Side-chain replacements in a minibinder against dUTP diphosphatase

The target was dUTP diphosphatase, the enzyme that hydrolyses dUTP to dUMP. Every structure and binding effect described here was computed rather than measured.

Target sequence: MQLKIKPVNESIKSLYMNHSTYHPGDSGIDLFITREITIPGNALSYIIDLGICCEALDDKQENVGYYLYPRSSMGKTPLRLSNSIGIIDSTYRGNIMAVVDNMSNNEYRLAVGNRLFQLCSADLKPITFDIVNSLSKTERGSGGIGSTGGTSA

Starting minibinder, 90 residues: NNFRDNVDKFNQKDRERFVRAVSNTVKSSREDEHEPDFQKELDKLLNKIEKTLREFKASGLSSKKLLREGRKLYLELRKLLVDYFTVIHQ

Folding the sequences together gives this model.
């Protein structure tokens, strides 16, 4: 699966340009915390904006859906994904977000560069990524009329 | 995560912790733009929560009725967000 990552600003772009944990052939790409965040004790469904927009392409260069999974490192924290797993539609071009519960009474602090989440394909095929300045348009469209974005339908 | 915590047994610190968690979740939920129909539903619920929190704070965190209402609305917010992010980002 080929992932195109559009960072929302230059500091976030820097994190992905120098992605310290990605290796070619990996089944997942780690996502970074992009700002200092304090998650209150017992918070439910706290939204974390990960500061990137993405699209994924299969081997036929068609847009596909993909998953947001926890990393194993999240098990060492009191944070859990509120929705267990996120499904990201093939046409979604908004910011990638994670939603978490804090299972502790104590607040939990996250720092820039912490890695709690990863993106994976539906079948865990190897992922490559490129940093881009723009993504394909998802003008609705019914496939066939005004379609310019490479939608597979 | 069924929050059947007995809110009637919340001490002052528990109530302050609850207000902080709810307030910061509302703030986080307003920081981003979402799909328009979802955004309308989200904003209506956030407005109710903010009103209930203001009234609860004005009571000195003492009203058990407003605490129960705040908990109910907070669980409604969780359901709305979980439903949205489970089917993702329409």
């Amino acid at each position: 699966m080929q992932l195109k990552i559009k960072p929302v600003n230059e500091s976030i772009k820097s994190l992905y340009m120098n992605h310290s944990t990605y290796h070619p052939g990996d089944s997942g790409i780690d996502l970074f915390i992009t700002r200092e965040i304090t998650i209150p004790g017992n918070a439910l469904s706290y939204i974390i904006d990960l500061g990137i927009c993405c699209e994924a392409l299969d081997d036929k260069q068609e847009n596909v859906g993909y998953y947001l999974y926890p990393r194993s490192s999240m098990g060492k924290t009191p944070l859990r994904l509120s929705n267990s797993i996120g499904i990201i539609d093939s046409t979604y071009r908004g910011n990638i977000m994670a939603v978490v519960d804090n299972m502790s009474n104590n607040e939990y602090r996250l720092a820039v560069g912490n890695r709690l989440f990863q993106l994976c394909s539906a079948d865990l095929k190897p992922i490559t990524f490129d940093i881009v300045n723009s993504l394909s348009k998802t003008e609705r469209g019914s496939g066939g009329i005004g379609s310019t974005g490479g939608t597979s339908a | 995560n069924n929050f059947r915590d007995n809110v009637d047994k919340f001490n002052q610190k528990d109530r302050e912790r609850f207000v902080r968690a709810v307030s910061n979740t509302v703030k986080s939920s307003r920081e981003d733009e979402h799909e328009p129909d979802f955004q309308k539903e989200l904003d209506k619920l956030l407005n109710k929560i903010e009103k209930t929190l203001r009234e609860f704070k004005a009571s000195g965190l003492s009203s058990k009725k407003l605490l129960r209402e705040g908990r109910k609305l907070y669980l409604e917010l969780r359901k709305l967000l979980v439903d949205y992010f489970t089917v993702i980002h329409q």

The starting design rested helices 1 and 3 against target strands and loops. From helix 1, N24 lay against target P40, S28 against target Y46 while hydrogen bonding to the I47 backbone, and E31 formed a salt bridge with target R35. In the following loop, D32 and H34 met target M97, and D32 also met target D49. From helix 3, Y74, R78, L81 and V82 covered target L44, S45 and S82, with R78 also pairing with target D101. Binder F85 sat on target I47, M97 and V99, and binder I88 reached target I87.

Design 1. With R to A at position 20 and A to E at position 21 in place, predicted binding fell. Both helix 1 residues had grazed target P40, and A21 also G41 and A43. The variant could not be placed reliably, so neither replacement could be singled out. The starting design was retained.

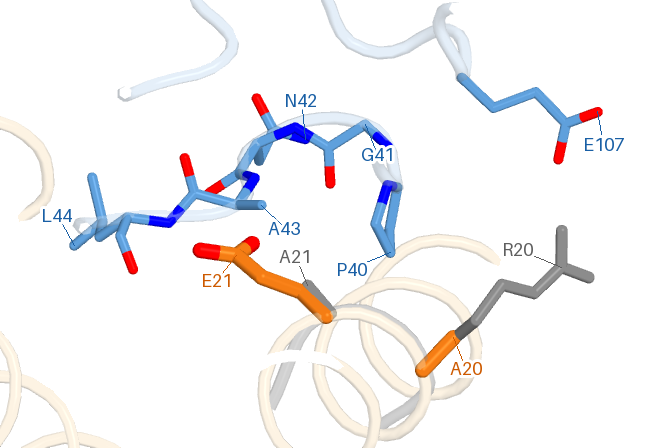
R to A at position 20 and A to E at position 21, laid onto the earlier pose near target P40 to L44, with old side chains gray, new ones orange and target residues blue. Here and below, any dashes link polar atoms that lie close in one sampled model; the text follows the consensus of the predictions, so the two can differ.

Design 2. Replacing R with Y at position 17 probably left the binder less tightly bound, according to the prediction. This helix 1 arginine had only brushed target N42 and N105. The tyrosine variant had no dependable pose, and those light contacts did not explain the loss. R17 stayed.

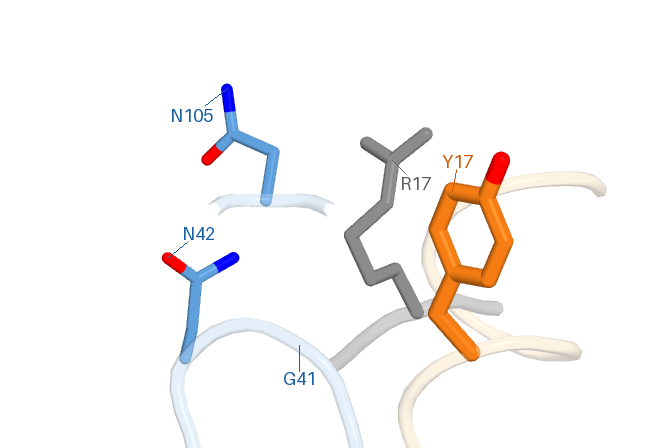
R to Y at position 17, with target G41, N42 and N105.

Design 3. After H to F at position 34 and L to K at position 81, the binder was predicted to hold the target more loosely than the best design so far. Binder H34 had leaned on target M97, and L81 on target S45. Burying a lysine's charge may have been costly, but the paired changes and an uncertain pose left the cause open. The pair was dropped.

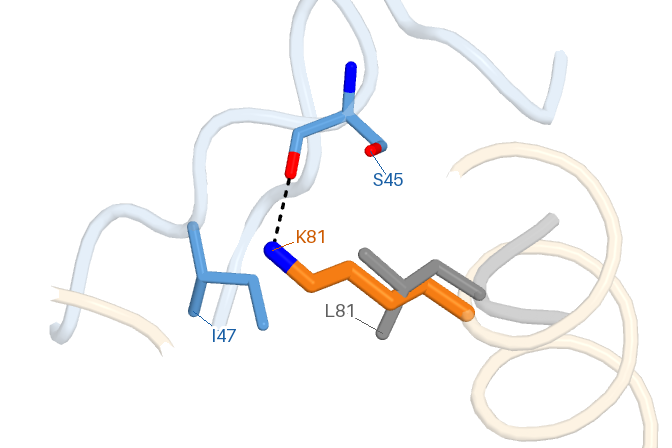
L to K at position 81, with target S45 and I47.

Design 4. The complex bearing F to V at position 85 was predicted to be looser than with the best design so far. The helix 3 phenylalanine had spanned target I47, M97 and V99, with a backbone hydrogen bond to target N83. No trustworthy pose emerged, but valine was plausibly too short to cover that hydrophobic patch. F85 remained.

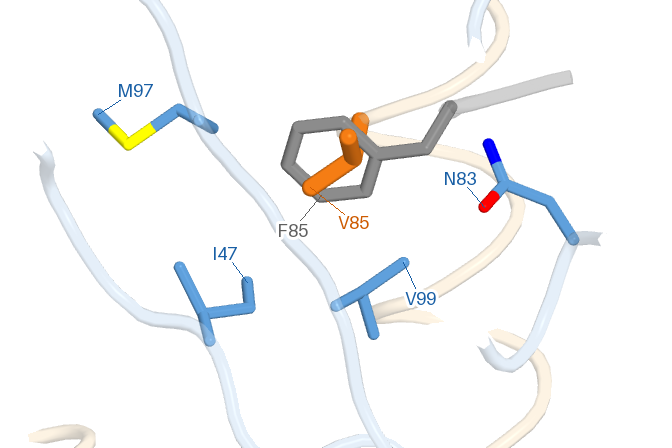
F to V at position 85, with target I47, N83, M97 and V99.

Design 5. With T to Y at position 25, computed binding dropped. The helix 1 threonine had lightly touched target A43 through Y46. A large ring may not have fitted so near that stretch, although the variant's placement was too uncertain to confirm this. T25 was kept.

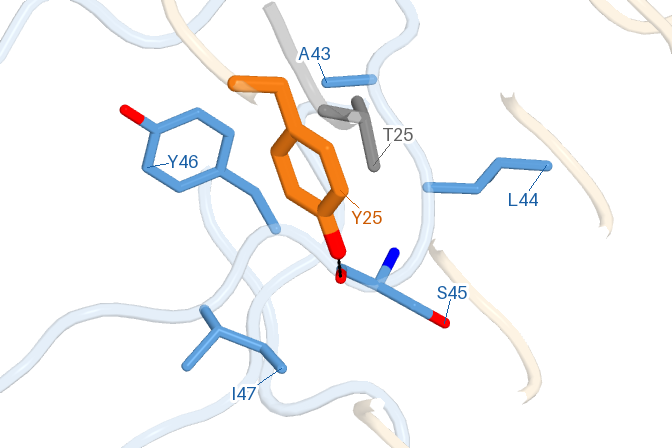
T to Y at position 25, with target A43 through I47.

Design 6. E to L at position 31 probably weakened the binder's modelled grip. Leucine could not supply the salt bridge from helix 1 to target R35, a reasonable explanation even though the variant lacked a reliable pose. The starting design remained the best design so far.

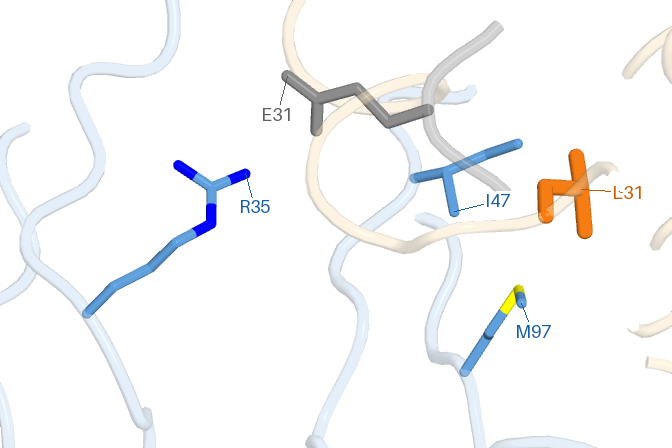
E to L at position 31, laid onto the earlier pose, with target R35, I47 and M97.

Design 7. After N to G at position 24, the binder was predicted to hold on far more tightly than the best design so far. Asparagine had pressed against target P40, whereas glycine only skimmed P40 and Y46. Its neighbours gained contacts: binder A21 with target A43, S28 with target I47, and T25 through a hydrogen bond to the target L44 backbone. Removing the side chain apparently let helix 1 settle closer. G24 was carried forward.

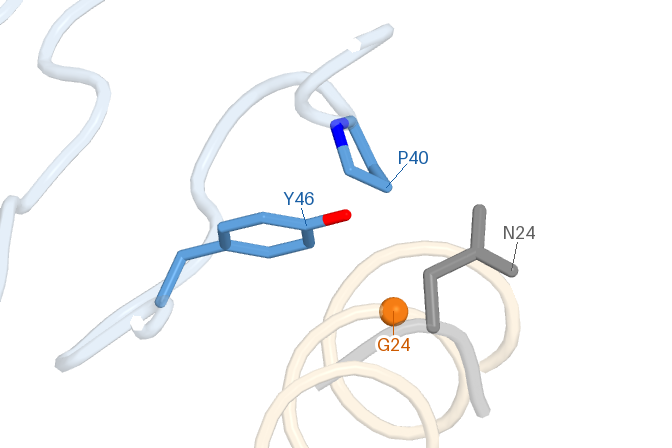
N to G at position 24, with target P40 and Y46.

Design 8. The modelled complex with V to M at position 82 was likely no different in strength from the best design so far. On helix 3, valine had met target S82 and N83, while methionine met only S82. Extra hydrophobic length seemed to offer little to this polar loop, and V82 stayed.

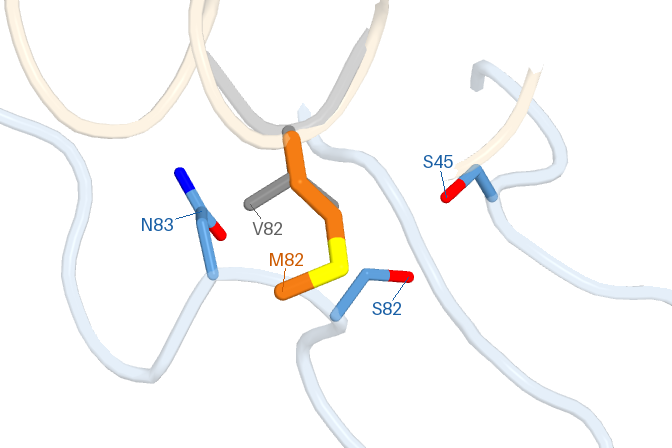
V to M at position 82, with target S45, S82 and N83.

Design 9. With D to I at position 32 in place, predicted binding rose. The loop aspartate had held its negative charge close to target D49. Isoleucine preserved contact with target D49 and M97 and added N95. It probably helped by removing the repulsion and giving the methionine a nonpolar partner. I32 joined G24 in the best design so far.

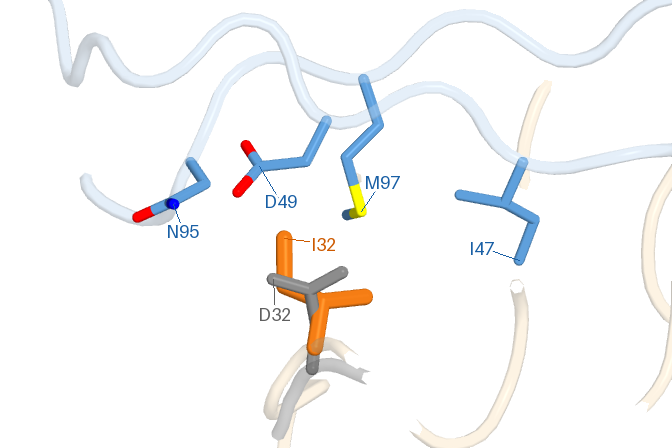
D to I at position 32, with target I47, D49, N95 and M97.

Design 10. A to M at position 21 left the binder, by prediction, far less tightly bound. Alanine had fitted against target A43, while methionine met N42 instead. Binder N1 and R17 lost their contacts with target N105, and binder V82 lost target N83. These scattered losses suggested that the added bulk shifted the binder's seating. A21 was retained.

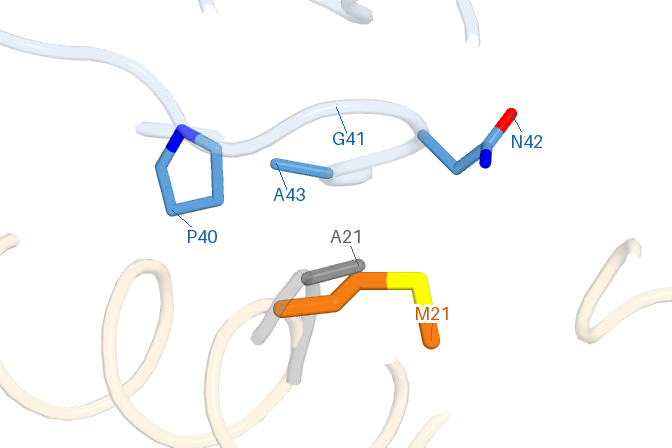
A to M at position 21, with target P40 through A43.

Design 11. After H to F at position 34 and R to H at position 78, the binder was expected to hold the target more tightly than the best design so far. On helix 3, H78 still lay against target L44 but exchanged the D101 salt bridge for hydrogen bonds to target S45. F34 only grazed target I47, M97 and T148, where histidine had rested on M97. Binder R17 gained contact with target G41 and a hydrogen bond to the N105 backbone, F85 gained packing against target N83, and I32 lost target N95. The shorter histidine may have seated better, but neither replacement was tested alone. Both were carried forward.

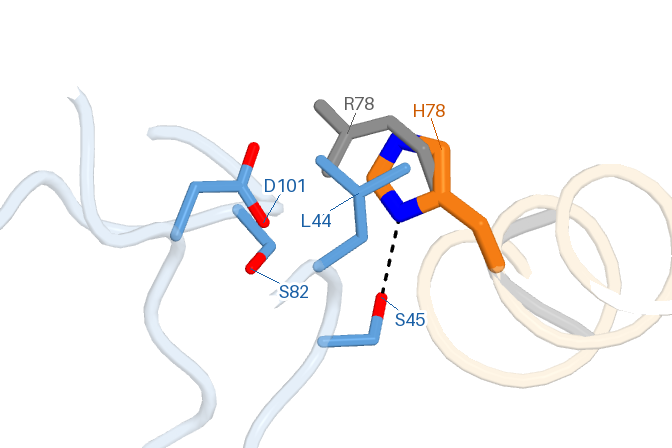
R to H at position 78, with target L44, S45, S82 and D101.

Design 12. The complex bearing N to S at position 1 was predicted to be about as tight as with the best design so far. The terminal asparagine had brushed target N42 and N105, and serine brushed L44. Neither seemed to contribute much, and N1 stayed.

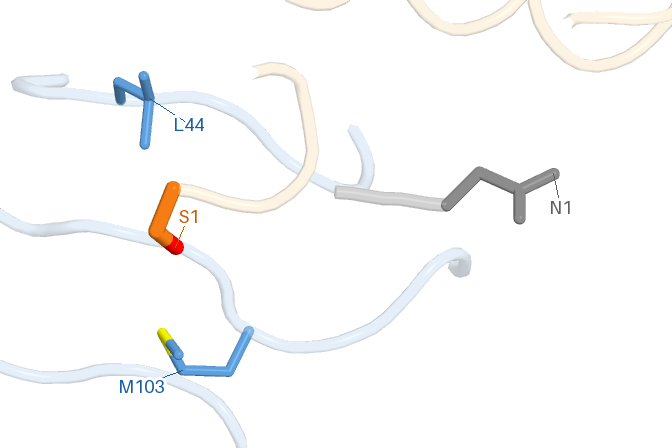
N to S at position 1, with the old binder laid onto the new pose beside target L44 and M103.

Design 13. With H to R at position 89, computed binding stayed level. Near the binder's other end, histidine had made glancing contact with target D89, Y92 and R140, and arginine did so with Y92, R140 and T148. The new charge formed no salt bridge, and the replacement was not kept.

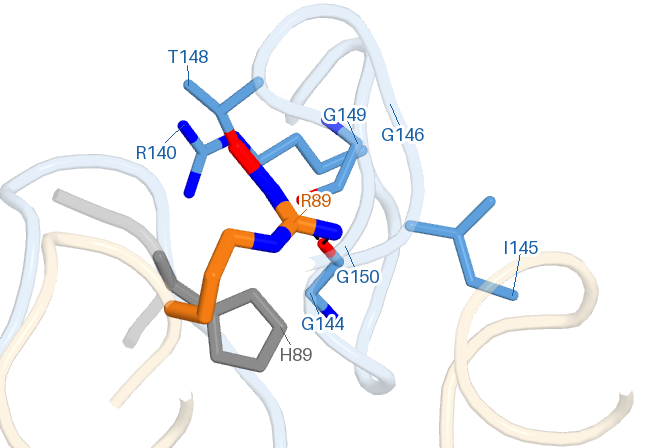
H to R at position 89, with target R140, I145 and T148.

Design 14. F to Y at position 85 probably loosened the binder's predicted hold. Tyrosine still covered target I47, M97 and V99 and kept the backbone hydrogen bond to N83, but lost packing against N83, while binder I32 lost target D49. The added hydroxyl may have suited this largely nonpolar site poorly. F85 remained.

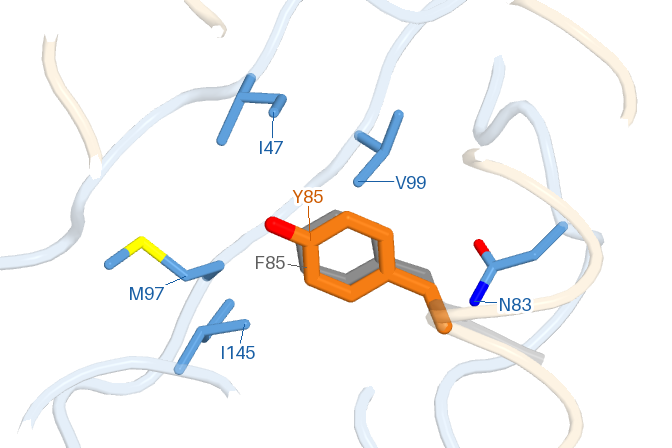
F to Y at position 85, with target I47, N83, M97 and V99.

Design 15. After F to T at position 3, the modelled binder held on about as tightly as the best design so far. The loop phenylalanine had rested on target N42, while threonine found no lasting partner, suggesting that this contact mattered little. The replacement was not adopted.

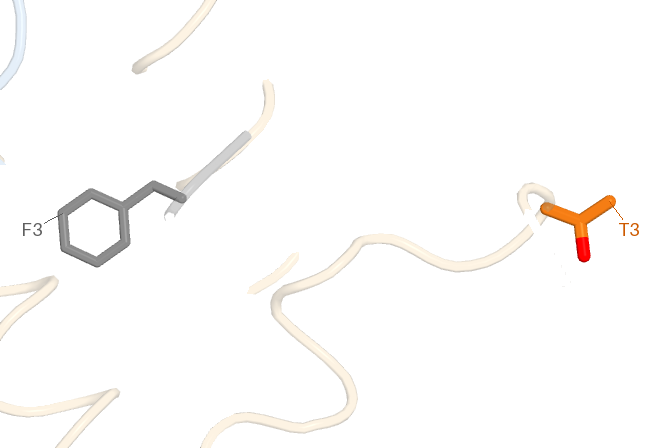
F to T at position 3, with the old binder laid onto the new pose and no target residue near enough to draw.

Design 16. The complex with F to H at position 3 and E to Q at position 35 was predicted to roughly match the best design so far. H3 gave up the contact with target N42. Loop residue Q35 lay against target S147, where glutamate had skimmed T148 and G149. The effects may have been small or may have cancelled, and neither replacement was kept.

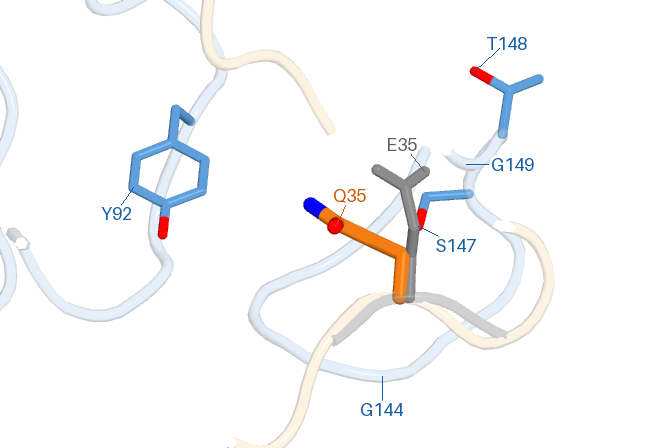
E to Q at position 35, with target Y92, S147, T148 and G149.

Design 11 was the best overall, with a confidently modelled interface and far better predicted binding than the start. It carried N to G at position 24, D to I at position 32, H to F at position 34 and R to H at position 78.

Final sequence: NNFRDNVDKFNQKDRERFVRAVSGTVKSSREIEFEPDFQKELDKLLNKIEKTLREFKASGLSSKKLLREGRKLYLELHKLLVDYFTVIHQ

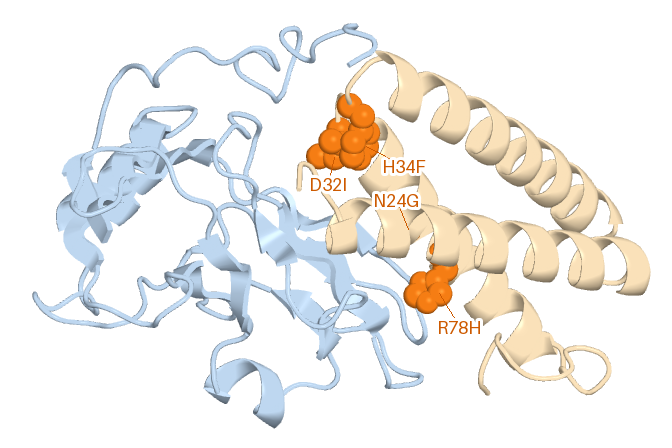
The whole final complex, with the target pale blue, the binder pale orange and side chains that differ from the start as orange spheres.

The predictions favored a binder whose helix 1 lay close along target P40 to I47. That meant small residues at positions 21, 24 and 25, above all glycine at 24, with T25 and S28 hydrogen bonding to the target backbone. On either side, they favored R17 reaching target N105 and acidic E31 facing target R35, although those two positions were varied only in the starting design. At position 32, they preferred nonpolar isoleucine beside target I47, D49 and M97.

On helix 3, they favored phenylalanine at 85 over the hydrophobic patch of target I47, M97 and V99, supported by nonpolar L81 and V82. Binder Y74 and H78 supplied hydrogen bonds to target L44 and S45, with H78 favored as a pair with F34. The replacements near the binder's termini made little difference. The features to avoid, on these predictions, were bulk on the close-fitting face of helix 1, negative charge beside target D49, loss of the salt bridge to target R35, and a smaller or more polar side chain at position 85.